The starting design was a 74-residue minibinder against vacuolar protein sorting-associated protein ist1 from Basidiomycota. All structures and outcomes here were computed rather than measured, so every statement about binding is a prediction from a modeled interface.

Target sequence: MPRWNGARTKIQLKLAIQRARMLQEKKESLAKQARREIADLVQRGKMETAHVKTESLIMEDVHIELLELLELYCETLHARFALLELNTTEPEDAVKEPLMGLLHAAHRTELPELHVLRDMLAARYGAELAQAALDNADECVSPRVTKKLAFHMPPEELVHAYLSEICKAYEVPFGDDVETGTEVVQGGNEGATATDAADAPEKAAPSAPADTSPPAAAAPSEWDALMNRFAALKKRS

Starting binder: MSPRVRQNLRNAVEIGREAVAYVKRTFGASASESDRDFWASLERALDELERQVENGETPAEDFIDEVFDDIFLL

Backbone model:
């Protein structure tokens, strides 16, 4: 195991941050291209292929979220680097979450810069702490990390929601929004002569919660994050 | 090239130069000729990357990856 070198580790943190940012930009560009390809597949009636590609896109979005979190952890360690240089055997509380997250998850990424950084951090705090992080001993790793790593099968409801929003963004009919083919658009449903019986209808606020959380494959917070990424897609289209 | 990508590349050039300066300062007296040739080659690649970025050119992705790989090998 390499000896701790604080100056080299500080440079490695900067390199990991920049490499992670560049990878995120590349993956987001590929994701945008994938969304167009999925919309084209739906328009051509290749629904099974579109479904499989949408599953892959969701998994890539989760991976992008992990990369964003690990970049934030690197930024935090860089900003608080003086705490890593203290002559202590235990990490300070202010660096503990990012440290344990990087020790646990760096090798789940394709970035060699994070792999090297993990080894440098393990040299700083010792193999016992690094192994505890890898094993998530006593739940020492934040659920923000472990939930993303446990995500491996998008539920059907999420796949359908992704398809629906992708198709809306590219103006492709999908599901209940199909305006062609067998659903034959019926003209003449403009009878929304909402009458002036309107005291504003005091409809109960839509109190229905969002669809139930996906099964154990996707936590509710991961669902919300993915749906927020969708909202950004709608706004950009 | 987007302004964000351009800024990321400027940051990478600065980090790469900092890394080369560090290894030259720390290991320069004992470095082999092969090590010195590698550092000089990386410095030239960083200069070329910076030139392309500042002139509004779009560096080839393979060139960017090679620069990062070389920084990694320091």
């Amino acid at each position: 195991m390499p000896r701790w070198n604080g100056a080299r580790t500080k440079i490695q943190l900067k390199l990991a941050i920049q490499r992670a940012r560049m990878l995120q930009e590349k993956k987001e560009s590929l994701a945008k291209q994938a969304r167009r390809e999925i919309a084209d597949l739906v328009q051509r009636g290749k629904m099974e292929t579109a479904h499989v590609k949408t599953e892959s896109l969701i998994m890539e979005d989760v991976h992008i979220e992990l990369l964003e979190l690990l970049e934030l952890y690197c930024e935090t360690l860089h900003a608080r680097f003086a705490l890593l240089e203290l002559n202590t055997t235990e990490p300070e509380d202010a660096v503990k979450e990012p440290l344990m997250g990087l020790l646990h998850a760096a090798h789940r990424t394709e970035l060699p810069e994070l792999h090297v950084l993990r080894d440098m951090l393990a040299a700083r705090y010792g193999a016992e702490l690094a192994q505890a992080a890898l094993d998530n001993a006593d739940e020492c790793v934040s659920p923000r990390v472990t939930k993303k790593l446990a995500f491996h099968m998008p539920p059907e409801e999420l796949v359908h929601a992704y398809l629906s929003e992708i198709c809306k963004a590219y103006e492709v009919p999908f599901g209940d929004d199909v305006e062609t083919g067998t659903e034959v658009v019926q003209g003449g449903n403009e009878g929304a002569t909402a009458t002036d019986a309107a005291d504003a209808p005091e409809k109960a606020a839509p109190s229905a919660p969002a669809d139930t959380s996906p099964p154990a494959a996707a936590a509710p917070s991961e669902w919300d994050a993915l749906m927020n990424r969708f909202a950004a897609l709608k706004k950009r289209s | 090239m987007s302004p964000r990508v351009r800024q990321n590349l400027r940051n990478a050039v600065e980090i790469g130069r900092e890394a080369v300066a560090y290894v030259k300062r720390t290991f320069g007296a004992s470095a082999s000729e092969s090590d010195r040739d590698f550092w000089a080659s990386l410095e030239r690649a960083l200069d070329e990357l910076e030139r392309q970025v500042e002139n509004g050119e779009t560096p080839a992705e393979d060139f960017i990856d090679e620069v990062f790989d070389d920084i990694f090998l320091l």

The binder rested on the target through helices 1 and 3. Along helix 1, its N8 and L9 lay against target M22, N11 against target Q18, and I15 against target K14, L15 and Q18. Binder Y22 covered target A7, R8 and I11 and hydrogen-bonded to target N5. On helix 3, binder F68 met target L15, R19 and M22, I71 met target L15, and F72 reached target P112 and V116. Salt bridges joined binder R4, E18, E61 and D65 to target E25, K14, K26 and R19, respectively.

Each round made replacements in the best binder so far, called the baseline.

## Round 1: R4L/N8Q

The R4L/N8Q variant was predicted to bind less strongly. Binder R4 had paired with target E25, and N8 had touched target M22. Leucine cannot form that salt bridge, but the variant could not be placed reliably, and neither replacement could be blamed alone.

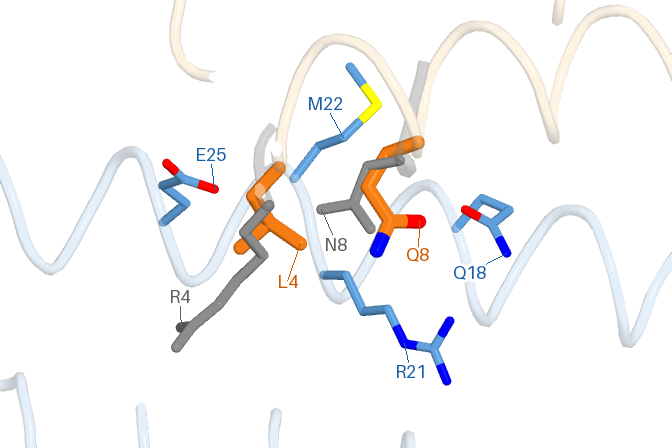
R4L/N8Q near target Q18, R21, M22 and E25, with old side chains in gray, new ones in orange and target residues in blue. Each close-up shows one of several predicted models, with close polar atoms joined by dashes; the text follows the consensus of the predictions, so the two can differ.

## Round 2: F68S

Modeled engagement of the target by the F68S variant waned sharply. The phenylalanine had spanned target L15, R19 and M22, and with serine no dependable pose emerged. A small hydroxyl side chain probably could not cover this largely nonpolar patch.

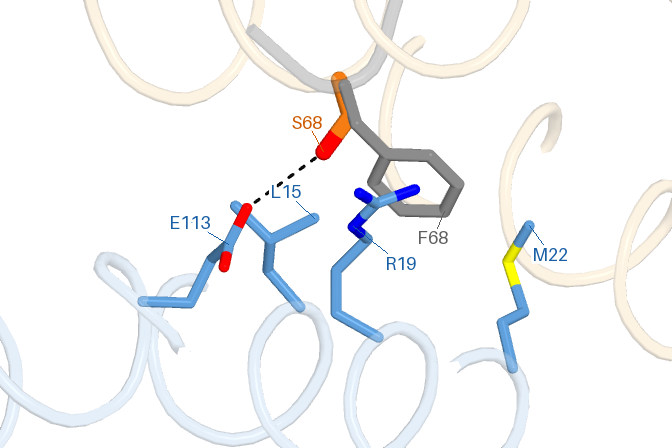
F68S with target L15, R19, M22 and E113.

## Round 3: E18W

E18W in the binder was expected to lower affinity for the target. The glutamate had rested on target I11 and paired with target K14. The variant's placement was uncertain, leaving lost charge pairing and added bulk as plausible causes.

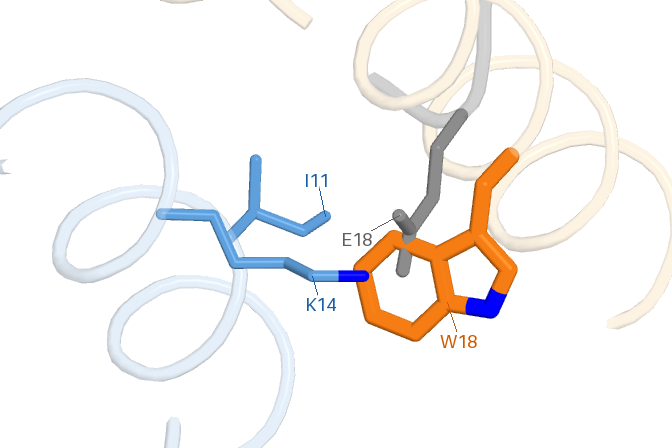
E18W beside target I11 and K14.

## Round 4: F27E

The predicted affinity class for F27E improved, and this variant became the baseline. Neither side chain at this helix 1 position held a steady contact with the target, so the contacts did not explain the gain.

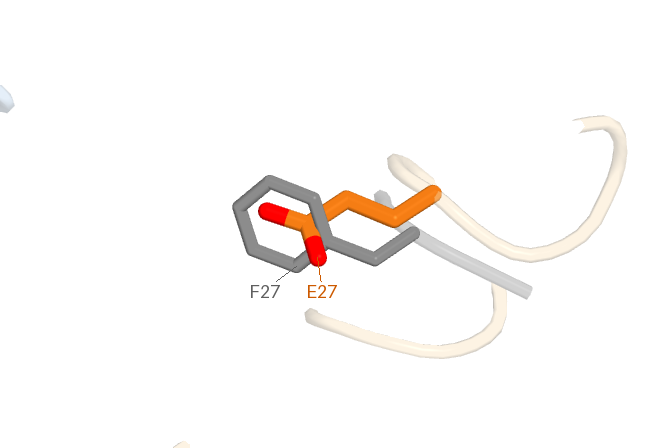
F27E, with no target residue near enough to be drawn.

## Round 5: N11I

The N11I variant was predicted to bind about as strongly, and was not kept. Isoleucine still lay against target Q18 but gave up the hydrogen bond to it. The backbone of binder N8 bonded to target Q18 instead, while N8 lost touch with target R21 and M22, and binder L9 with target M22. The original hydrogen bond appeared dispensable.

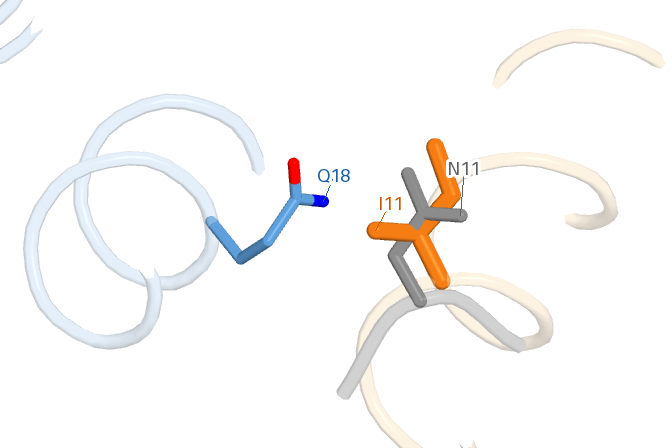
N11I next to target Q18.

## Round 6: I15M

Computed engagement by the I15M variant fell steeply. Isoleucine had fitted against target K14 and L15, whereas the methionine variant had no trustworthy pose. Both residues are hydrophobic, which suggested that this helix 1 site depended on isoleucine's compact, branched shape.

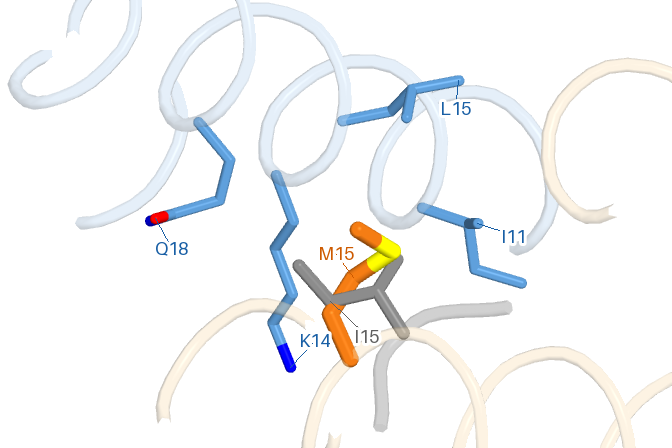
I15M among target I11, K14, L15 and Q18.

## Round 7: N11D

N11D was expected to reduce affinity. Aspartate stayed against target Q18 without the hydrogen bond. Since isoleucine had lost that bond at no clear cost, the likelier problem was a negative charge in the interface with no partner.

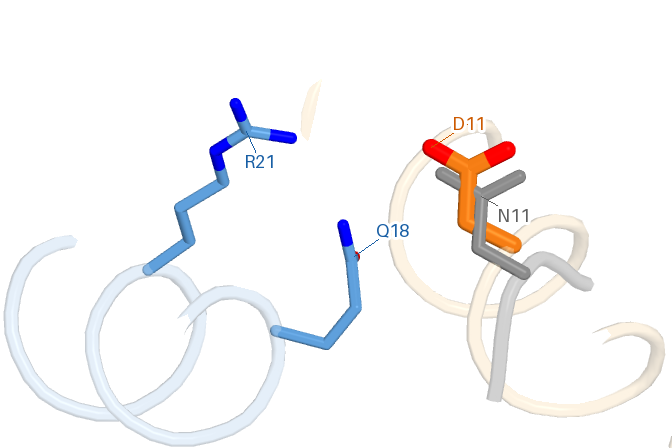
N11D with target Q18 and R21.

## Round 8: F68R

The modeled affinity class for F68R was severely compromised. No reliable arrangement replaced the ring's contacts with target L15, R19 and M22. Together with serine, arginine pointed to a need for nonpolar bulk here, and its charge may also have been unwelcome beside target R19.

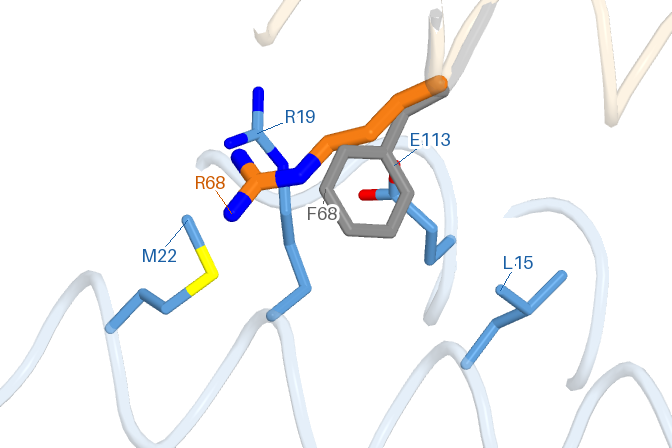
F68R laid onto the earlier design's pose, with target L15, R19, M22 and E113.

## Round 9: V23D

The V23D variant probably bound about as strongly, according to the prediction, and the baseline stood. Valine and aspartate both only grazed target R8 from helix 1. Aspartate may have been too short to pair with it.

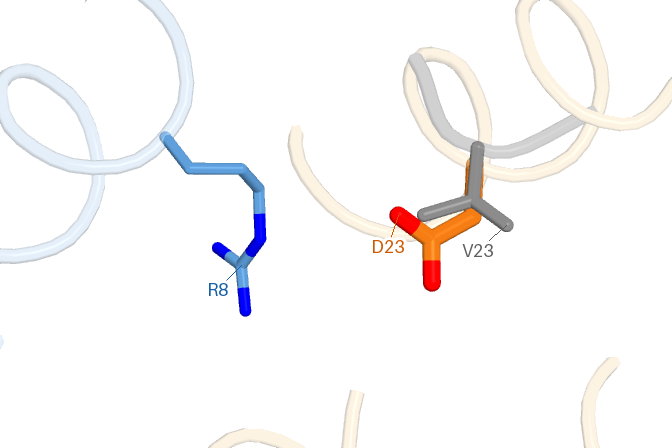
V23D near target R8.

## Round 10: R4H

Predicted engagement by the R4H variant persisted almost unchanged, and arginine was retained. Histidine lost the salt bridge and scarcely reached target E25. Binder V5 also left target E25, and binder N8 traded contact with target R21 for a backbone hydrogen bond to target Q18. The salt bridge seemed to contribute little.

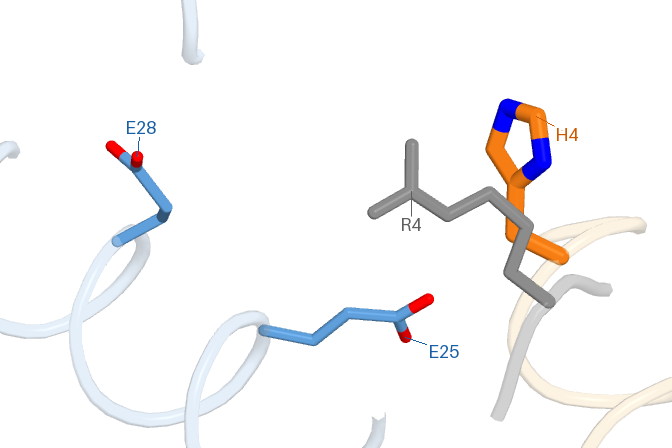
R4H with target E25 and E28.

## Round 11: F72R

F72R was expected to raise affinity greatly, and it joined F27E in the baseline. In the preceding baseline, phenylalanine had touched only target V116, while arginine extended across target P112, E113 and V116. A long, flexible side chain probably followed this surface better than a rigid ring. Its charge suited target E113, although no salt bridge appeared at this stage.

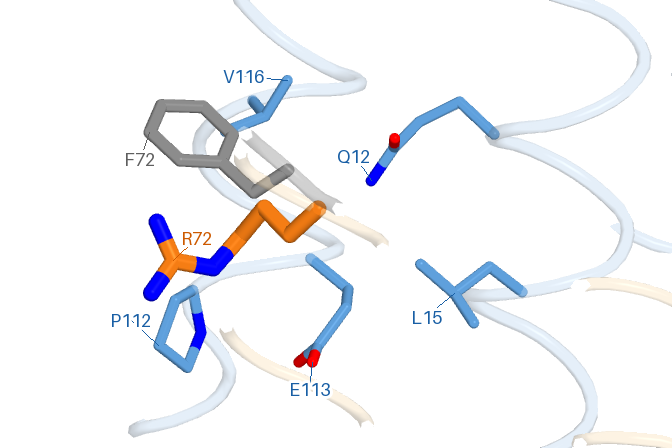
F72R with target Q12, L15, P112, E113 and V116.

## Round 12: R4K

The computed affinity class for R4K was essentially unaltered, so the baseline stayed. Lysine preserved the salt bridge to target E25 and avoided arginine's close approach to the like charge of target R236, while binder N8 lost contact with target R21. Either basic residue appeared adequate.

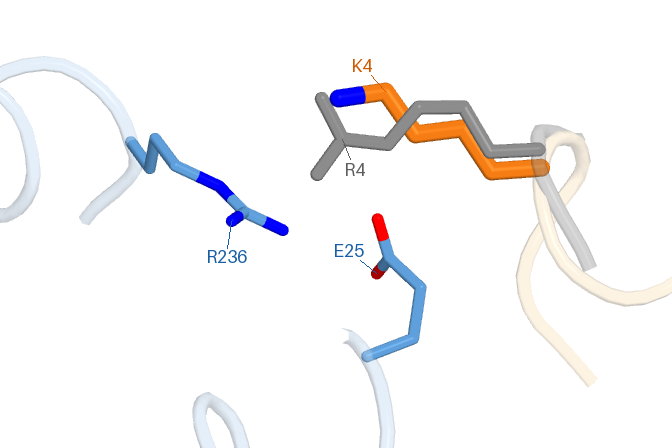
R4K with target E25 and R236.

## Round 13: I71D

The I71D variant was predicted to bind far less strongly. Isoleucine had leaned on target L15, but aspartate merely brushed target V116. Binder N8, F68 and R72 lost contact with target R21, M22 and P112, respectively. New contacts did not compensate: binder E61 settled against target K26, and binder D69 paired with target R19 and touched target P112. A charge facing the target's leucine probably disturbed the surrounding fit.

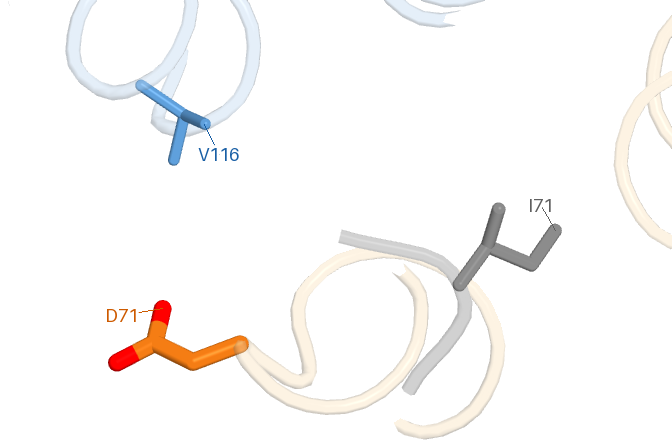
I71D near target V116, with the old binder laid onto the new pose.

## Round 14: N8I/A12V

Modeled engagement by the N8I/A12V variant intensified, and both replacements entered the baseline. Binder I8 kept asparagine's contacts with target R21 and M22 and added target Q18. Binder V12 also reached that glutamine, where alanine had made no lasting contact. Elsewhere, binder V5 gained target M22 as F68 lost it, and binder D69 and R72 formed salt bridges to target R19 and E113, respectively. Fuller nonpolar packing along helix 1 probably helped, though neither replacement was tested alone.

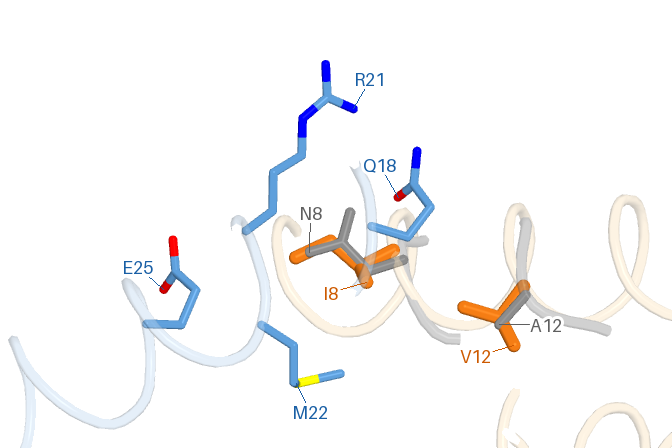
N8I/A12V with target Q18, R21, M22 and E25.

## Round 15: E61D

E61D was expected to leave affinity roughly intact, and was not carried forward. The shorter acid lost the salt bridge to target K26 and hardly touched it, suggesting that this pairing was optional.

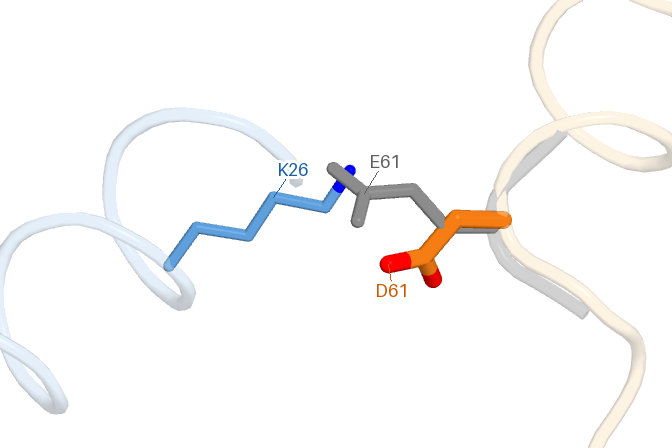
E61D beside target K26.

## Round 16: V12N/V23E

The predicted affinity class for V12N/V23E was about the same, and the baseline held. Binder N12 gave up valine's contact with target Q18 and only skimmed target L15, while binder E23 turned a glancing contact with target R8 into a salt bridge. A loss and a gain may have canceled, or both may have been minor.

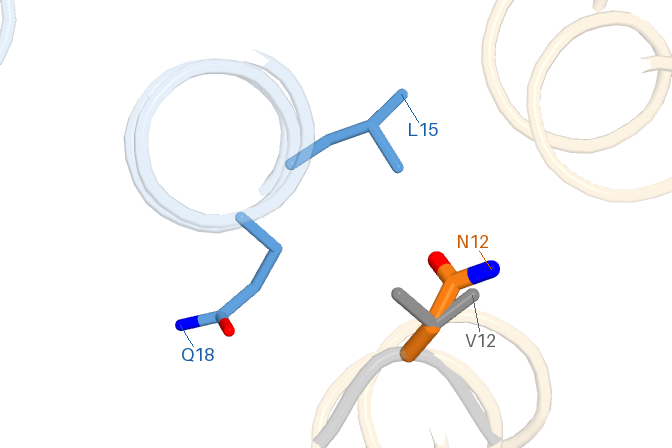
V12N with target L15 and Q18.

## Round 17: A60D/R72M

The A60D/R72M variant was computed to bind about as strongly, and was not adopted. Binder position 60, in a loop, had no consistent target contact with either residue. Methionine covered target P112, E113 and V116 as arginine had, but the salt bridge to target E113 disappeared, as did the one from binder D69 to target R19. Reach and packing therefore seemed more important than charge at position 72.

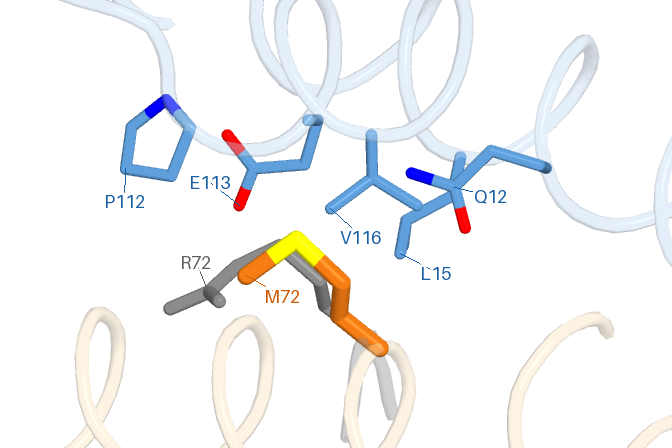
R72M with target Q12, L15, P112, E113 and V116.

## Round 18: E61D/I71N

Predicted engagement by the E61D/I71N variant remained much the same, leaving the baseline in place. Binder D61 no longer paired with target K26. Binder N71 maintained contact with target L15 and added a hydrogen bond to target R8 involving the backbone. Asparagine resembles aspartate in size, so charge was probably the trouble with I71D, although the baselines differed.

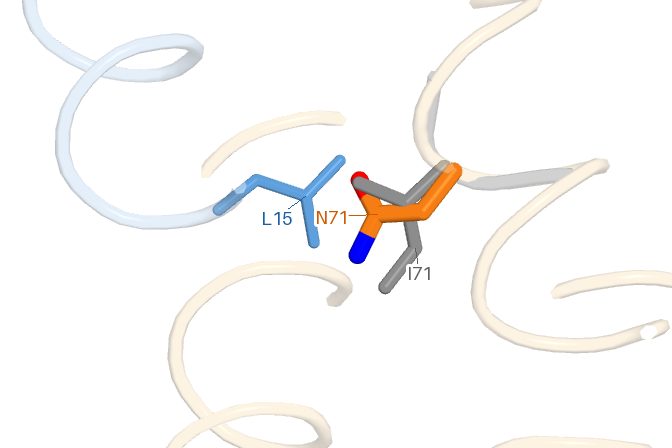
I71N against target L15.

## The final design

The best design came from round 14 and carried N8I/A12V/F27E/F72R. It was predicted to bind far more strongly than the start, with a confidently modeled interface.

Final binder: MSPRVRQILRNVVEIGREAVAYVKRTEGASASESDRDFWASLERALDELERQVENGETPAEDFIDEVFDDIRLL

In this model, binder E27 formed a salt bridge with target R8, a possible benefit of F27E that had not been evident in round 4. Binder L74 also made a backbone hydrogen bond with that arginine.

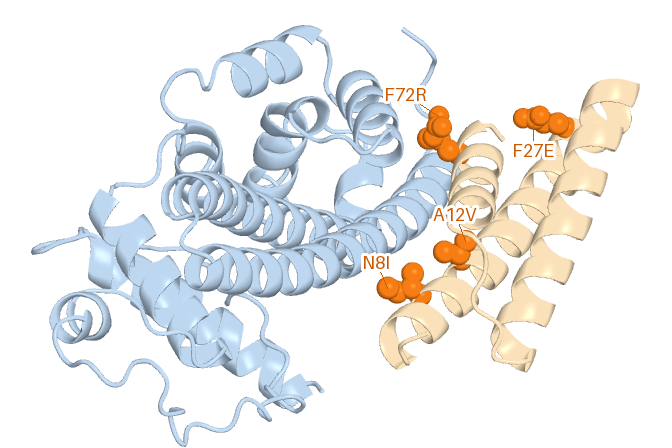
The final complex, with the target in pale blue, the binder in pale orange and side chains that differ from the start as orange spheres.

## What the target wants from a binder

The predictions favored a nonpolar center over target L15, with a branched isoleucine at binder position 15, phenylalanine at 68 and an uncharged residue at 71. Around it, they favored branched hydrophobic residues at binder positions 8 and 12, taken together, near target Q18, and a long, flexible side chain at 72 across target P112, E113 and V116. Glutamate was preferred to the aromatic alternative at binder positions 18 and 27, while the salt bridges from binder positions 4 and 61 seemed expendable.

The replacements to avoid most, by predicted affinity, were serine or arginine at 68, methionine at 15 and aspartate at 71. Aspartate at 11, tryptophan at 18 and the R4L/N8Q pair carried smaller but clear predicted penalties.